Q: One leucine on this target sits at the end of a helix, a greasy side chain right beside a charged aspartate. What protein is this?

A: The small ribosomal subunit protein bS6 from Rubritalea, or possibly one domain of it. All structures and outcomes here are model predictions, not experimental results.

Q: The target sequence is: MSRKYEGLVVLDTKGKEGSVDEFVSEVGKVLEANGATLDEVKQLGRKEFAYNARQIEGGVYVNYFFNASPEAVAEIKTALDLVKGIYMHQYRRIG

The starting binder is this nanobody: QVQLQESGGGLVQAGGSLRLSCAASGHTDRILTVGWFRQAPGKEREFVGAIEVAGGSPSYADSVKDRFTISRDNAKNTVYLEMNNLKPEDTAVYYCAALGYSDDYDYPGYIKVYWGQGTQVTVSS

Predicted complex (target, then binder):
Amino acid sequence: MSRKYEGLVVLDTKGKEGSVDEFVSEVGKVLEANGATLDEVKQLGRKEFAYNARQIEGGVYVNYFFNASPEAVAEIKTALDLVKGIYMHQYRRIG
Amino acid sequence: QVQLQESGGGLVQAGGSLRLSCAASGHTDRILTVGWFRQAPGKEREFVGAIEVAGGSPSYADSVKDRFTISRDNAKNTVYLEMNNLKPEDTAVYYCAALGYSDDYDYPGYIKVYWGQGTQVTVSS
């Protein structure tokens, strides 16, 4: 059964040669490949990691709003665990 | 399509070591990253660590950092998980997973996850 989710993803752009927009799009493609239907993608901006700044200057926060089954969300979590350059990602159901 | 097969699981005493293998076959030229996950009874599957095919340092979950080592033999299309100083808390079914490009007609060029079937690791106290 499909539900609406909000995914918060924090990106390390240092590890990618392309633009932030290209990395945001790459993550979106991973979500879709693993059963998500994207509704909206909001880049929330760069934020510094004050206490966690071991050579990490900051990250770009991105909200992905999507529909997926709970089983697909589990697969999405696995896929993003495997993507280099993601500091964290978390999900909550909003519908 | 990509197929993954884990091997090397078994029973080991606490403090001991074990090496798991994840052999890939099929369209292995499409694999980007191989990682390890584990699932203990009654718990959710958790990330253990991962390594990119193109190179670079492996990444690890904090709970296994400094005890587990991931390496890759690209000529054999095999990724290894070397587990040292094993604890009873490491008991789980261990899965390898690969992130790679799909040639699925529904999503040409998209990235997807391929799973192995798992191998049991049991650490006795």
């Amino acid at each position: 059964m499909s539900r609406k989710y909000e995914g918060l993803v924090v990106l390390d752009t240092k590890g990618k040669e392309g633009s932030v927009d290209e990395f945001v799009s790459e993550v979106g493609k991973v979500l879709e490949a693993n059963g998500a239907t994207l509704d909206e993608v909001k880049q929330l901006g760069r934020k510094e990691f004050a206490y966690n700044a071991r050579q990490i200057e900051g990250g770009v926060y991105v909200n992905y709003f999507f529909n997926a089954s709970p089983e697909a969300v589990a697969e999405i979590k696995t896929a993003l665990d495997l993507v280099k350059g993601i500091y964290m990602h978390q999900y909550r159901r909003i519908g | 399509q990509v197929q993954l097969q884990e091997s090397g699981g078994g029973l080991v005493q606490a403090g001991g070591s074990l090496r798991l293998s994840c052999a890939a076959s099929g369209h292995t030229d499409r694999i980007l990253t191989v990682g390890w996950f584990r699932q203990a009874p009654g718990k959710e599957r958790e990330f253990v660590g991962a390594i990119e095919v193109a190179g670079g340092s492996p990444s690890y979950a904090d709970s296994v950092k400094d005890r587990f080592t991931i390496s890759r033999d690209n000529a054999k299309n095999t990724v290894y998980l070397e587990m040292n100083n094993l604890k009873p808390e490491d008991t789980a079914v261990y899965y390898c997973a690969a992130l790679g490009y799909s040639d699925d007609y529904d999503y040409p060029g998209y990235i997807k996850v391929y799973w192995g079937q798992g191998t049991q690791v049991t650490v006795s106290s």

How does it sit on the target?

A: It has no reliable predicted pose, so its contacts are unknown. It is the initial parent sequence, the best design so far, against which a candidate is judged. Numbering runs sequentially along each chain, not by an antibody scheme.

Q: Say we swap the binder's Gly35 to Ile in CDR1 and Tyr110 to Ser in CDR3. Gain, loss, or no real change in binding?

A: A predicted loss. The pose stays uncertain, and the effects of adding bulk and removing a ring can't be separated.

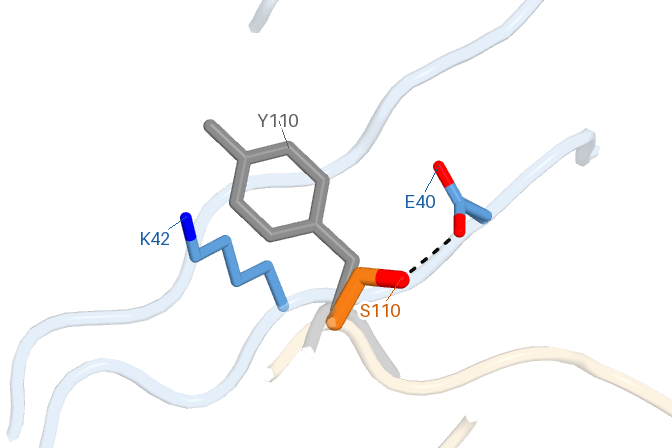
Tyr110 to Ser near target Glu40 and Lys42, with the old binder laid onto the new pose, the old side chain gray, the new one orange and target residues blue. These views use one predicted model apiece and draw its polar contacts as dashes; some don't hold up in repeat predictions, and the text doesn't count them.

Q: Would Lys112 to Glu, in CDR3, bind less well than the parent sequence?

A: Yes, less well by prediction. The charge is reversed, but with neither version placed reliably, no contact explains the drop.

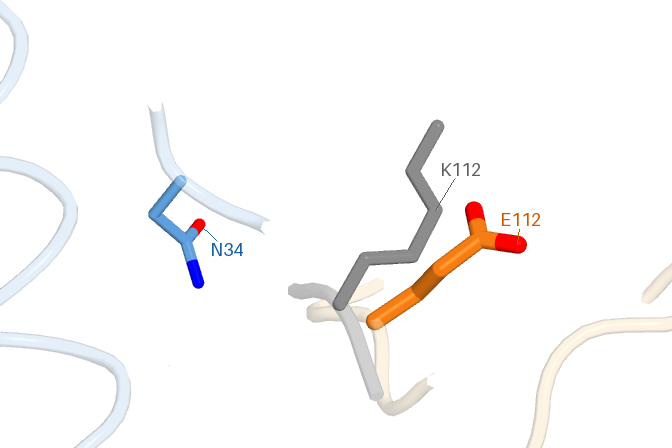
Lys112 to Glu, with target Asn34.

Q: Would Ala97 to Phe with Tyr110 to Asp, both in CDR3, be a gain or a loss?

A: A computed loss. One position gains a ring and the other trades its ring for an acid, and no clear binding mode emerges.

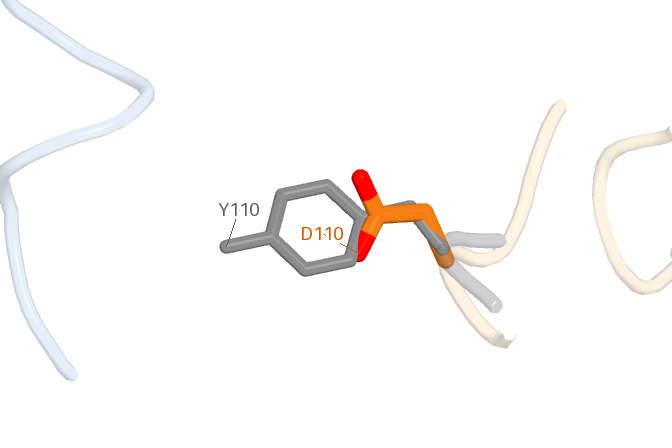
Tyr110 to Asp, with the old binder laid onto the new pose and no target residue close enough to draw.

Q: Is the candidate with Val113 to Ala, also in CDR3, a stronger binder?

A: No, it is predicted to be weaker. Alanine offers less nonpolar surface, which may matter, though the pose remains unresolved.

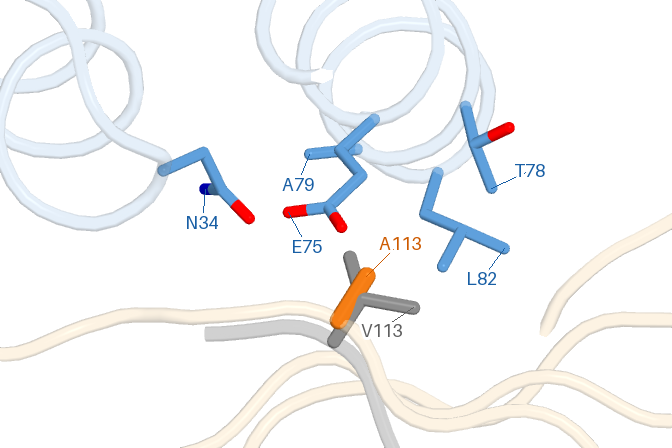
Val113 to Ala, with target Asn34, Glu75, Thr78, Ala79 and Leu82.

Q: Suppose we make Gly35 to Ser and Lys112 to Leu. Gain, loss, or no real change?

A: Loss, in the model. Each position has now featured in two weaker candidates, but there is no dependable interface to show why.

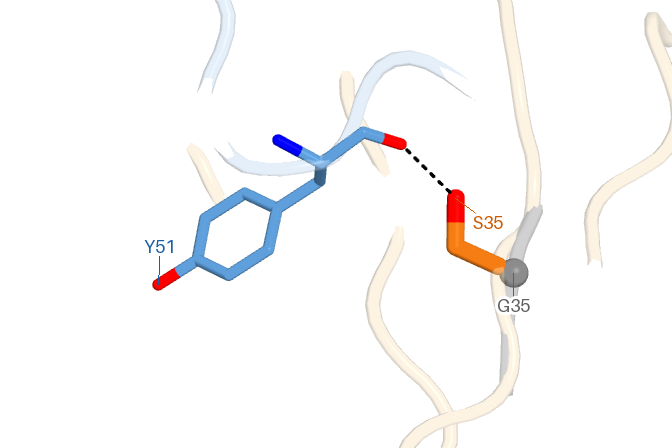
Gly35 to Ser near target Tyr51, with the old binder laid onto the new pose.

Q: Would Gly35 to Met, with Glu52 to Gln in CDR2, bind less well than the parent sequence?

A: Yes, weaker binding is expected. Removing the charge at 52 while enlarging 35 leaves the placement in doubt, and either swap could be responsible.

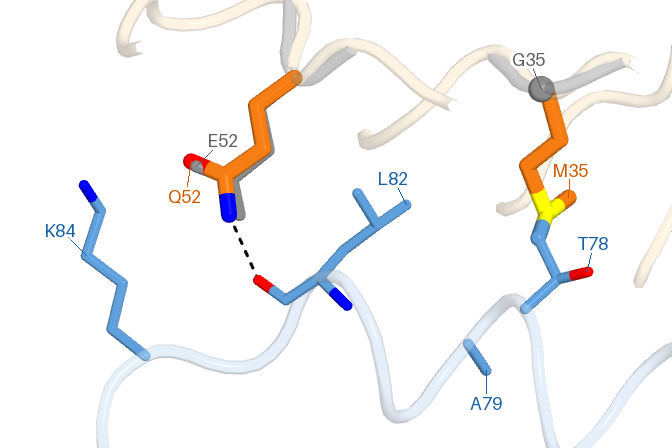
Glu52 to Gln and Gly35 to Met near target Thr78, Ala79, Leu82 and Lys84, with the old binder laid onto the new pose.

Q: Would Tyr110 to Arg with Val113 to Phe be a gain or a loss?

A: A predicted loss. Adding a positive charge and a larger hydrophobic group to CDR3 yields no trustworthy pose, so the cause is open.

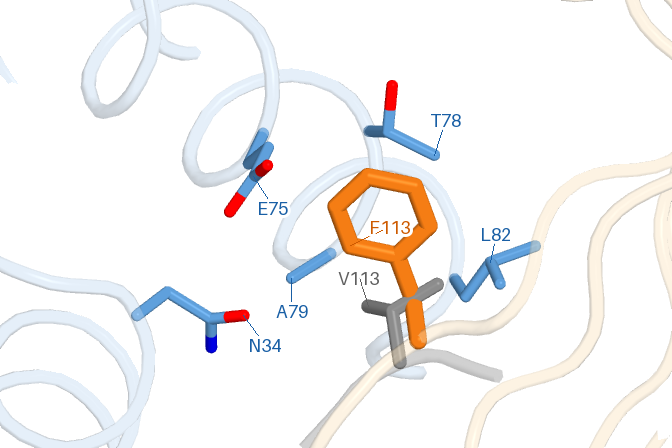
Val113 to Phe, with target Asn34, Glu75, Thr78, Ala79 and Leu82.

Q: Does Tyr110 to Phe alone make a stronger binder?

A: No, it is predicted to bind about as well. Only a hydroxyl goes, which seems to matter little in this still unplaced binder. The starting design remains the parent sequence.

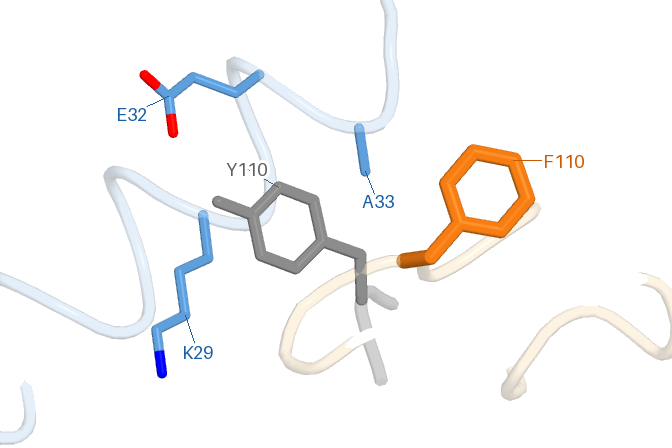
Tyr110 to Phe, with target Lys29, Glu32 and Ala33.

Q: Say we introduce Thr33 to Ala in CDR1 and Glu52 to Phe in CDR2, again with no known contacts to lose. Gain, loss, or no real change?

A: A large predicted gain, and a credible pose appears. The binder's Ala33 packs against target Leu82, while Phe52 lies against Leu82 and Lys84. Nonpolar side chains plausibly cover the leucine better than a hydroxyl and an acid, and a ring can rest along lysine's hydrocarbon stem. The swaps share the credit, and both enter the parent sequence.

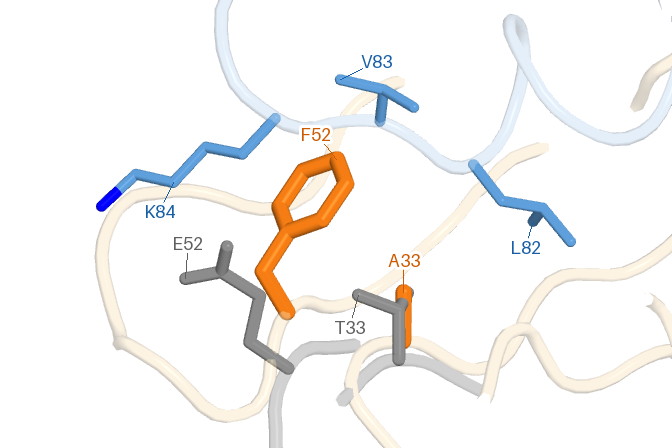
Glu52 to Phe and Thr33 to Ala, with target Leu82, Val83 and Lys84.

Q: The binder's Gly35 now grazes target Leu82. Would Gly35 to Ala bind less well than the parent sequence?

A: Yes, far less well in the prediction, and the pose becomes unreliable. There may be no room for even a methyl group, or the backbone may need glycine's flexibility. Either fits the earlier weaker candidates carrying Ile, Ser or Met here, though those had second swaps.

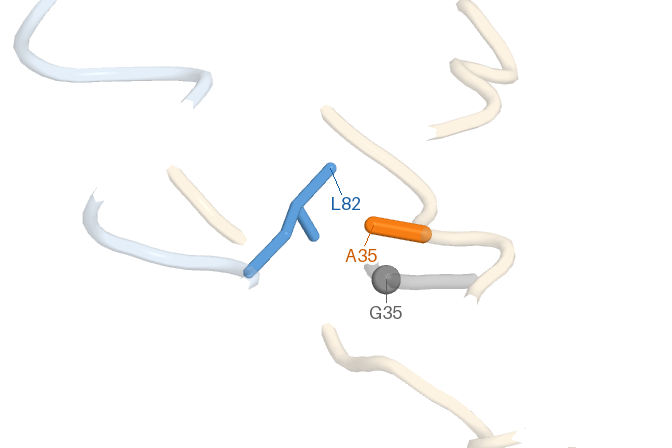
Gly35 to Ala, with target Leu82.

Q: Phe52 contacts target Leu82 and Lys84, and Val113 rests on target Thr78 and Ala79. Would Phe52 to Tyr with Val113 to Ala be a gain or a loss?

A: A modelled loss. Tyr52 keeps only Lys84, Ala113 merely brushes target Asn34 and Thr78, and the binder's Ala33 loses its packing on Leu82. The grip on that helix seems to loosen at several points.

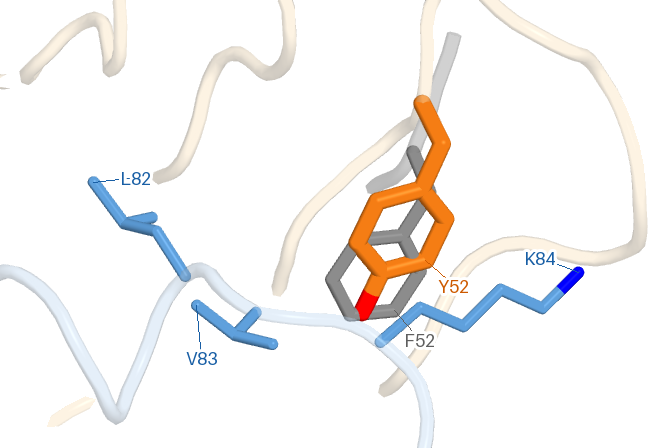
Phe52 to Tyr, with target Leu82, Val83 and Lys84.

Q: Is Phe52 to Tyr alone, starting from those same Leu82 and Lys84 contacts, a stronger binder?

A: No, its computed binding is about the same. Tyr52 again packs only on Lys84, yet that is tolerated, which points to Val113 to Ala as the main cost in the previous pair. The parent sequence keeps Phe52.

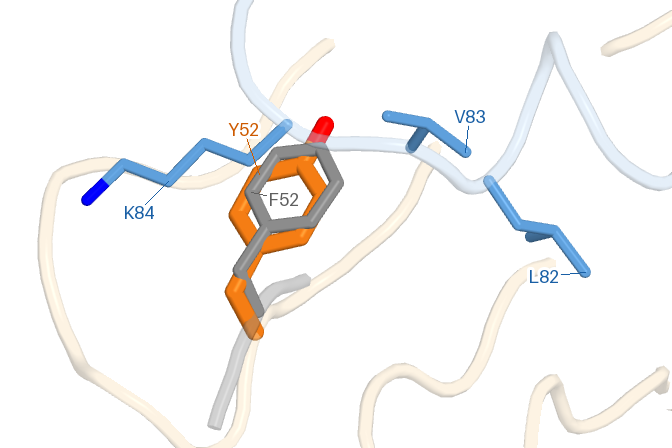
Phe52 to Tyr as a single swap, with target Leu82, Val83 and Lys84.

Q: Ala50 in CDR2 lightly touches target Asp81 and Leu82. Say we swap Ala50 to Gly and take Phe52, on Leu82 and Lys84, to Trp. Gain, loss, or no real change?

A: A large predicted loss, with no dependable pose left. Tryptophan may be too big where Phe and Tyr fit, or glycine may loosen the strand. This pair can't tell us which.

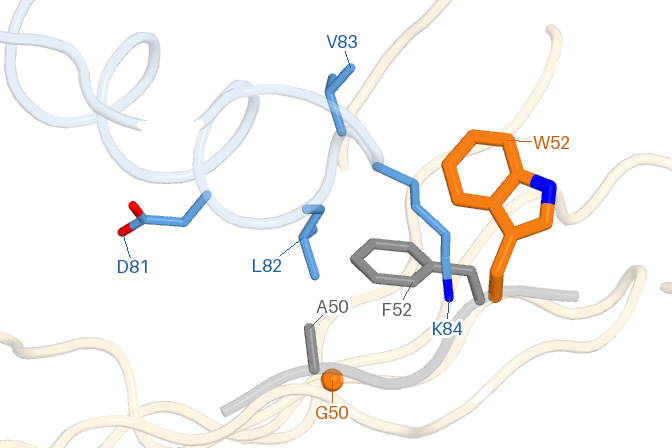
Phe52 to Trp and Ala50 to Gly, with target Asp81, Leu82, Val83 and Lys84.

Q: Ala54 in CDR2 just reaches target Lys84, and Ile111 in CDR3 skims target Val30, Ala33 and Asn34. Would Ala54 to Ser with Ile111 to Tyr bind less well than the parent sequence?

A: No, it is expected to bind better. Ser54 still only grazes Lys84, but Tyr111 packs on target Glu26 and Val30, and its backbone hydrogen bonds to Asn34. The binder's Tyr110 also gains packing on target Lys29 and Glu32, and its Trp115 a hydrogen bond to target Glu75. CDR3 seems to settle more fully against the two helices, though neither swap is tested alone. Both are carried forward.

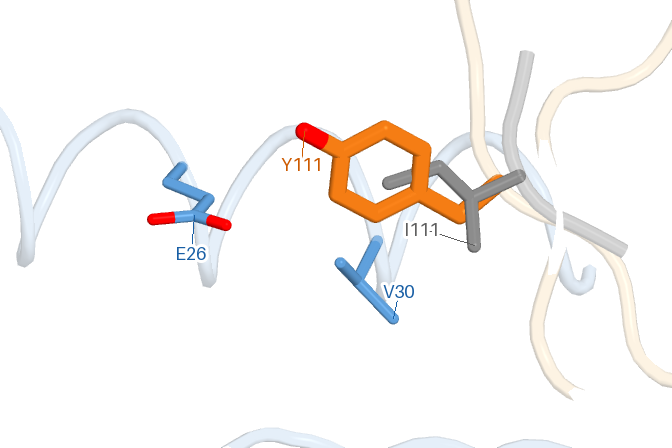
Ile111 to Tyr, with target Glu26 and Val30.

Q: Val113 still sits on target Thr78 and Ala79. Would Val113 to Ser be a gain or a loss?

A: A large computed loss. Serine makes only glancing contact with target Glu75, Thr78 and Ala79. Like alanine, it probably fails to fill the space that valine's branched, nonpolar side chain occupies. The earlier Phe candidate, although a double swap, gives no reason to go bigger.

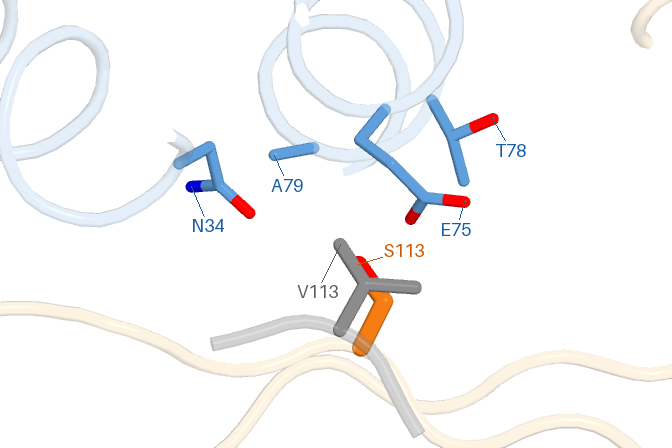
Val113 to Ser, with target Asn34, Glu75, Thr78 and Ala79.

Q: Tyr101 in CDR3 has no lasting contact with the target. Does Tyr101 to Pro make a stronger binder?

A: Yes, much stronger by prediction, although proline makes no lasting contact either. Phe52 recovers its earlier packing on target Leu82, while Tyr111 gives up Glu26 and Val30. Those shifts don't explain so large a gain. Proline restricts the backbone and may hold the loop in a shape suited to binding. It joins the parent sequence.

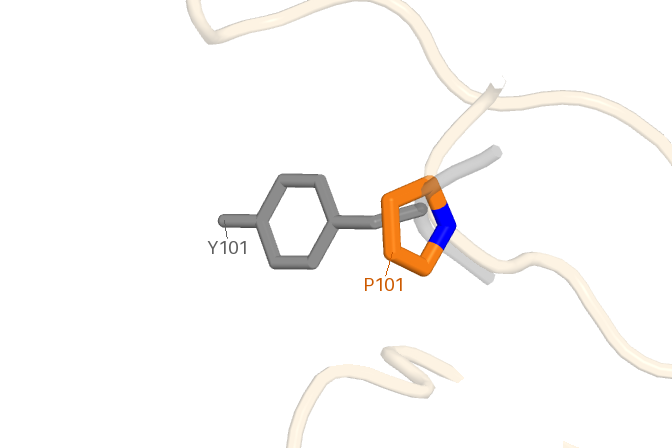
Tyr101 to Pro, with no target residue close enough to draw.

Q: Tyr110 now lies against target Lys29 and Ala33. Say we swap Tyr110 to Lys. Gain, loss, or no real change?

A: A large predicted loss. Lys110 keeps both contacts and even adds a salt bridge to target Glu32. However, the binder's Tyr105 comes off target Ala33, and Val113 loses its backbone hydrogen bond to target Asn34. The ring may brace the loop in a way that one charge pair can't replace. That would also fit the earlier results with Ser, Asp, Arg and Phe here.

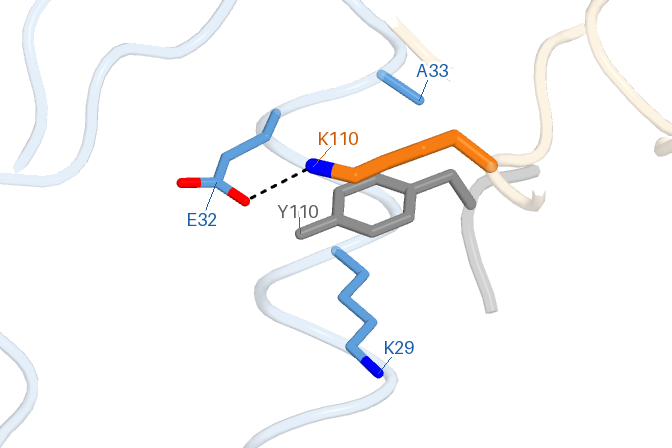
Tyr110 to Lys, with target Lys29, Glu32 and Ala33.

Q: Ala97 makes slight contact with target Thr78 and Leu82, and Tyr110 is still on Lys29 and Ala33. Would Ala97 to Gln with Tyr110 to Phe bind less well than the parent sequence?

A: Yes, far less well in the model, and the pose is no longer reliable. Crowding by a long, polar glutamine near Leu82 is a plausible cause, since Phe110 alone made little difference earlier. But that comparison involved a binder with no settled pose, so the hydroxyl could matter now.

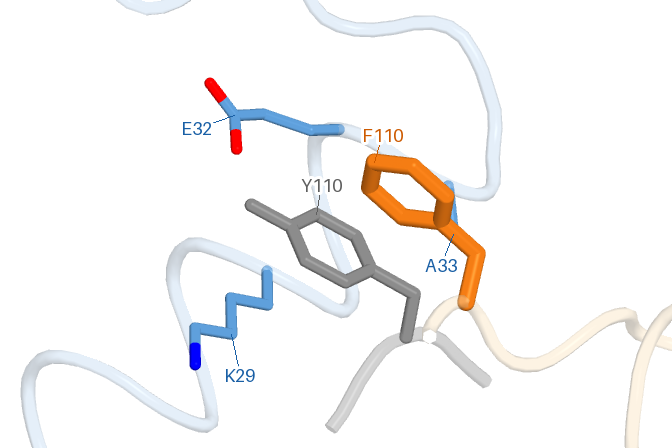
Tyr110 to Phe near target Lys29, Glu32 and Ala33, with the variant laid onto the earlier design's pose.

Q: Which design comes out best overall?

A: The one carrying Thr33 to Ala, Glu52 to Phe, Ala54 to Ser, Tyr101 to Pro and Ile111 to Tyr. It is predicted to bind far better than the start, with a confidently modelled interface.

Its sequence is: QVQLQESGGGLVQAGGSLRLSCAASGHTDRILAVGWFRQAPGKEREFVGAIFVSGGSPSYADSVKDRFTISRDNAKNTVYLEMNNLKPEDTAVYYCAALGPSDDYDYPGYYKVYWGQGTQVTVSS

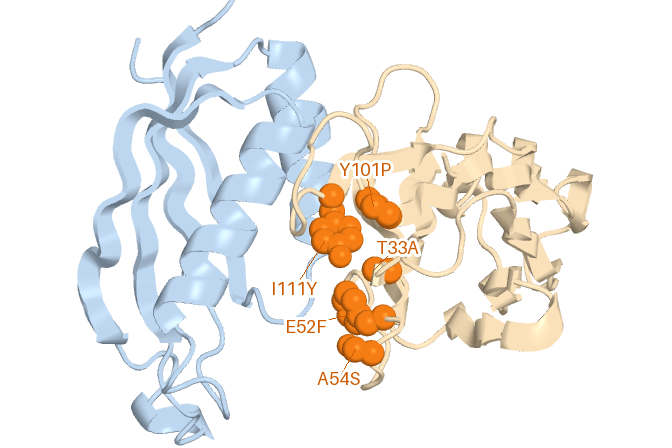
The whole final complex, with the target pale blue, the binder pale orange and the side chains that differ from the start as orange spheres.

Q: So what does this target want from a binder?

A: The predictions favor a nonpolar cradle for target Leu82, formed by the binder's Ala33, Phe37, Phe52 and Leu99, with framework Phe37 and Phe47 also covering target Asp81. Position 52 suits Phe or Tyr against target Lys84, which also hydrogen bonds to the backbone of the binder's Gly55.

Along that same helix, they favor valine at binder position 113 against target Glu75, Thr78 and Ala79, with Trp115 packing on Thr78 and hydrogen bonding to Glu75. On the other helix, the binder's Tyr105 and Tyr110 cover target Ala33, with Tyr110 also on Lys29 and Tyr105 bonding to the backbone of Glu32. The backbones of Tyr111 and Val113 hold target Asn34, and proline at 101 seems to help indirectly.

They disfavor anything larger than glycine at binder position 35, shrinking Val113, and trading the ring at 110 for a charge, even one that forms a salt bridge. Less certainly, since those swaps come in pairs, they argue against enlarging Ala97 or combining Gly50 with Trp52.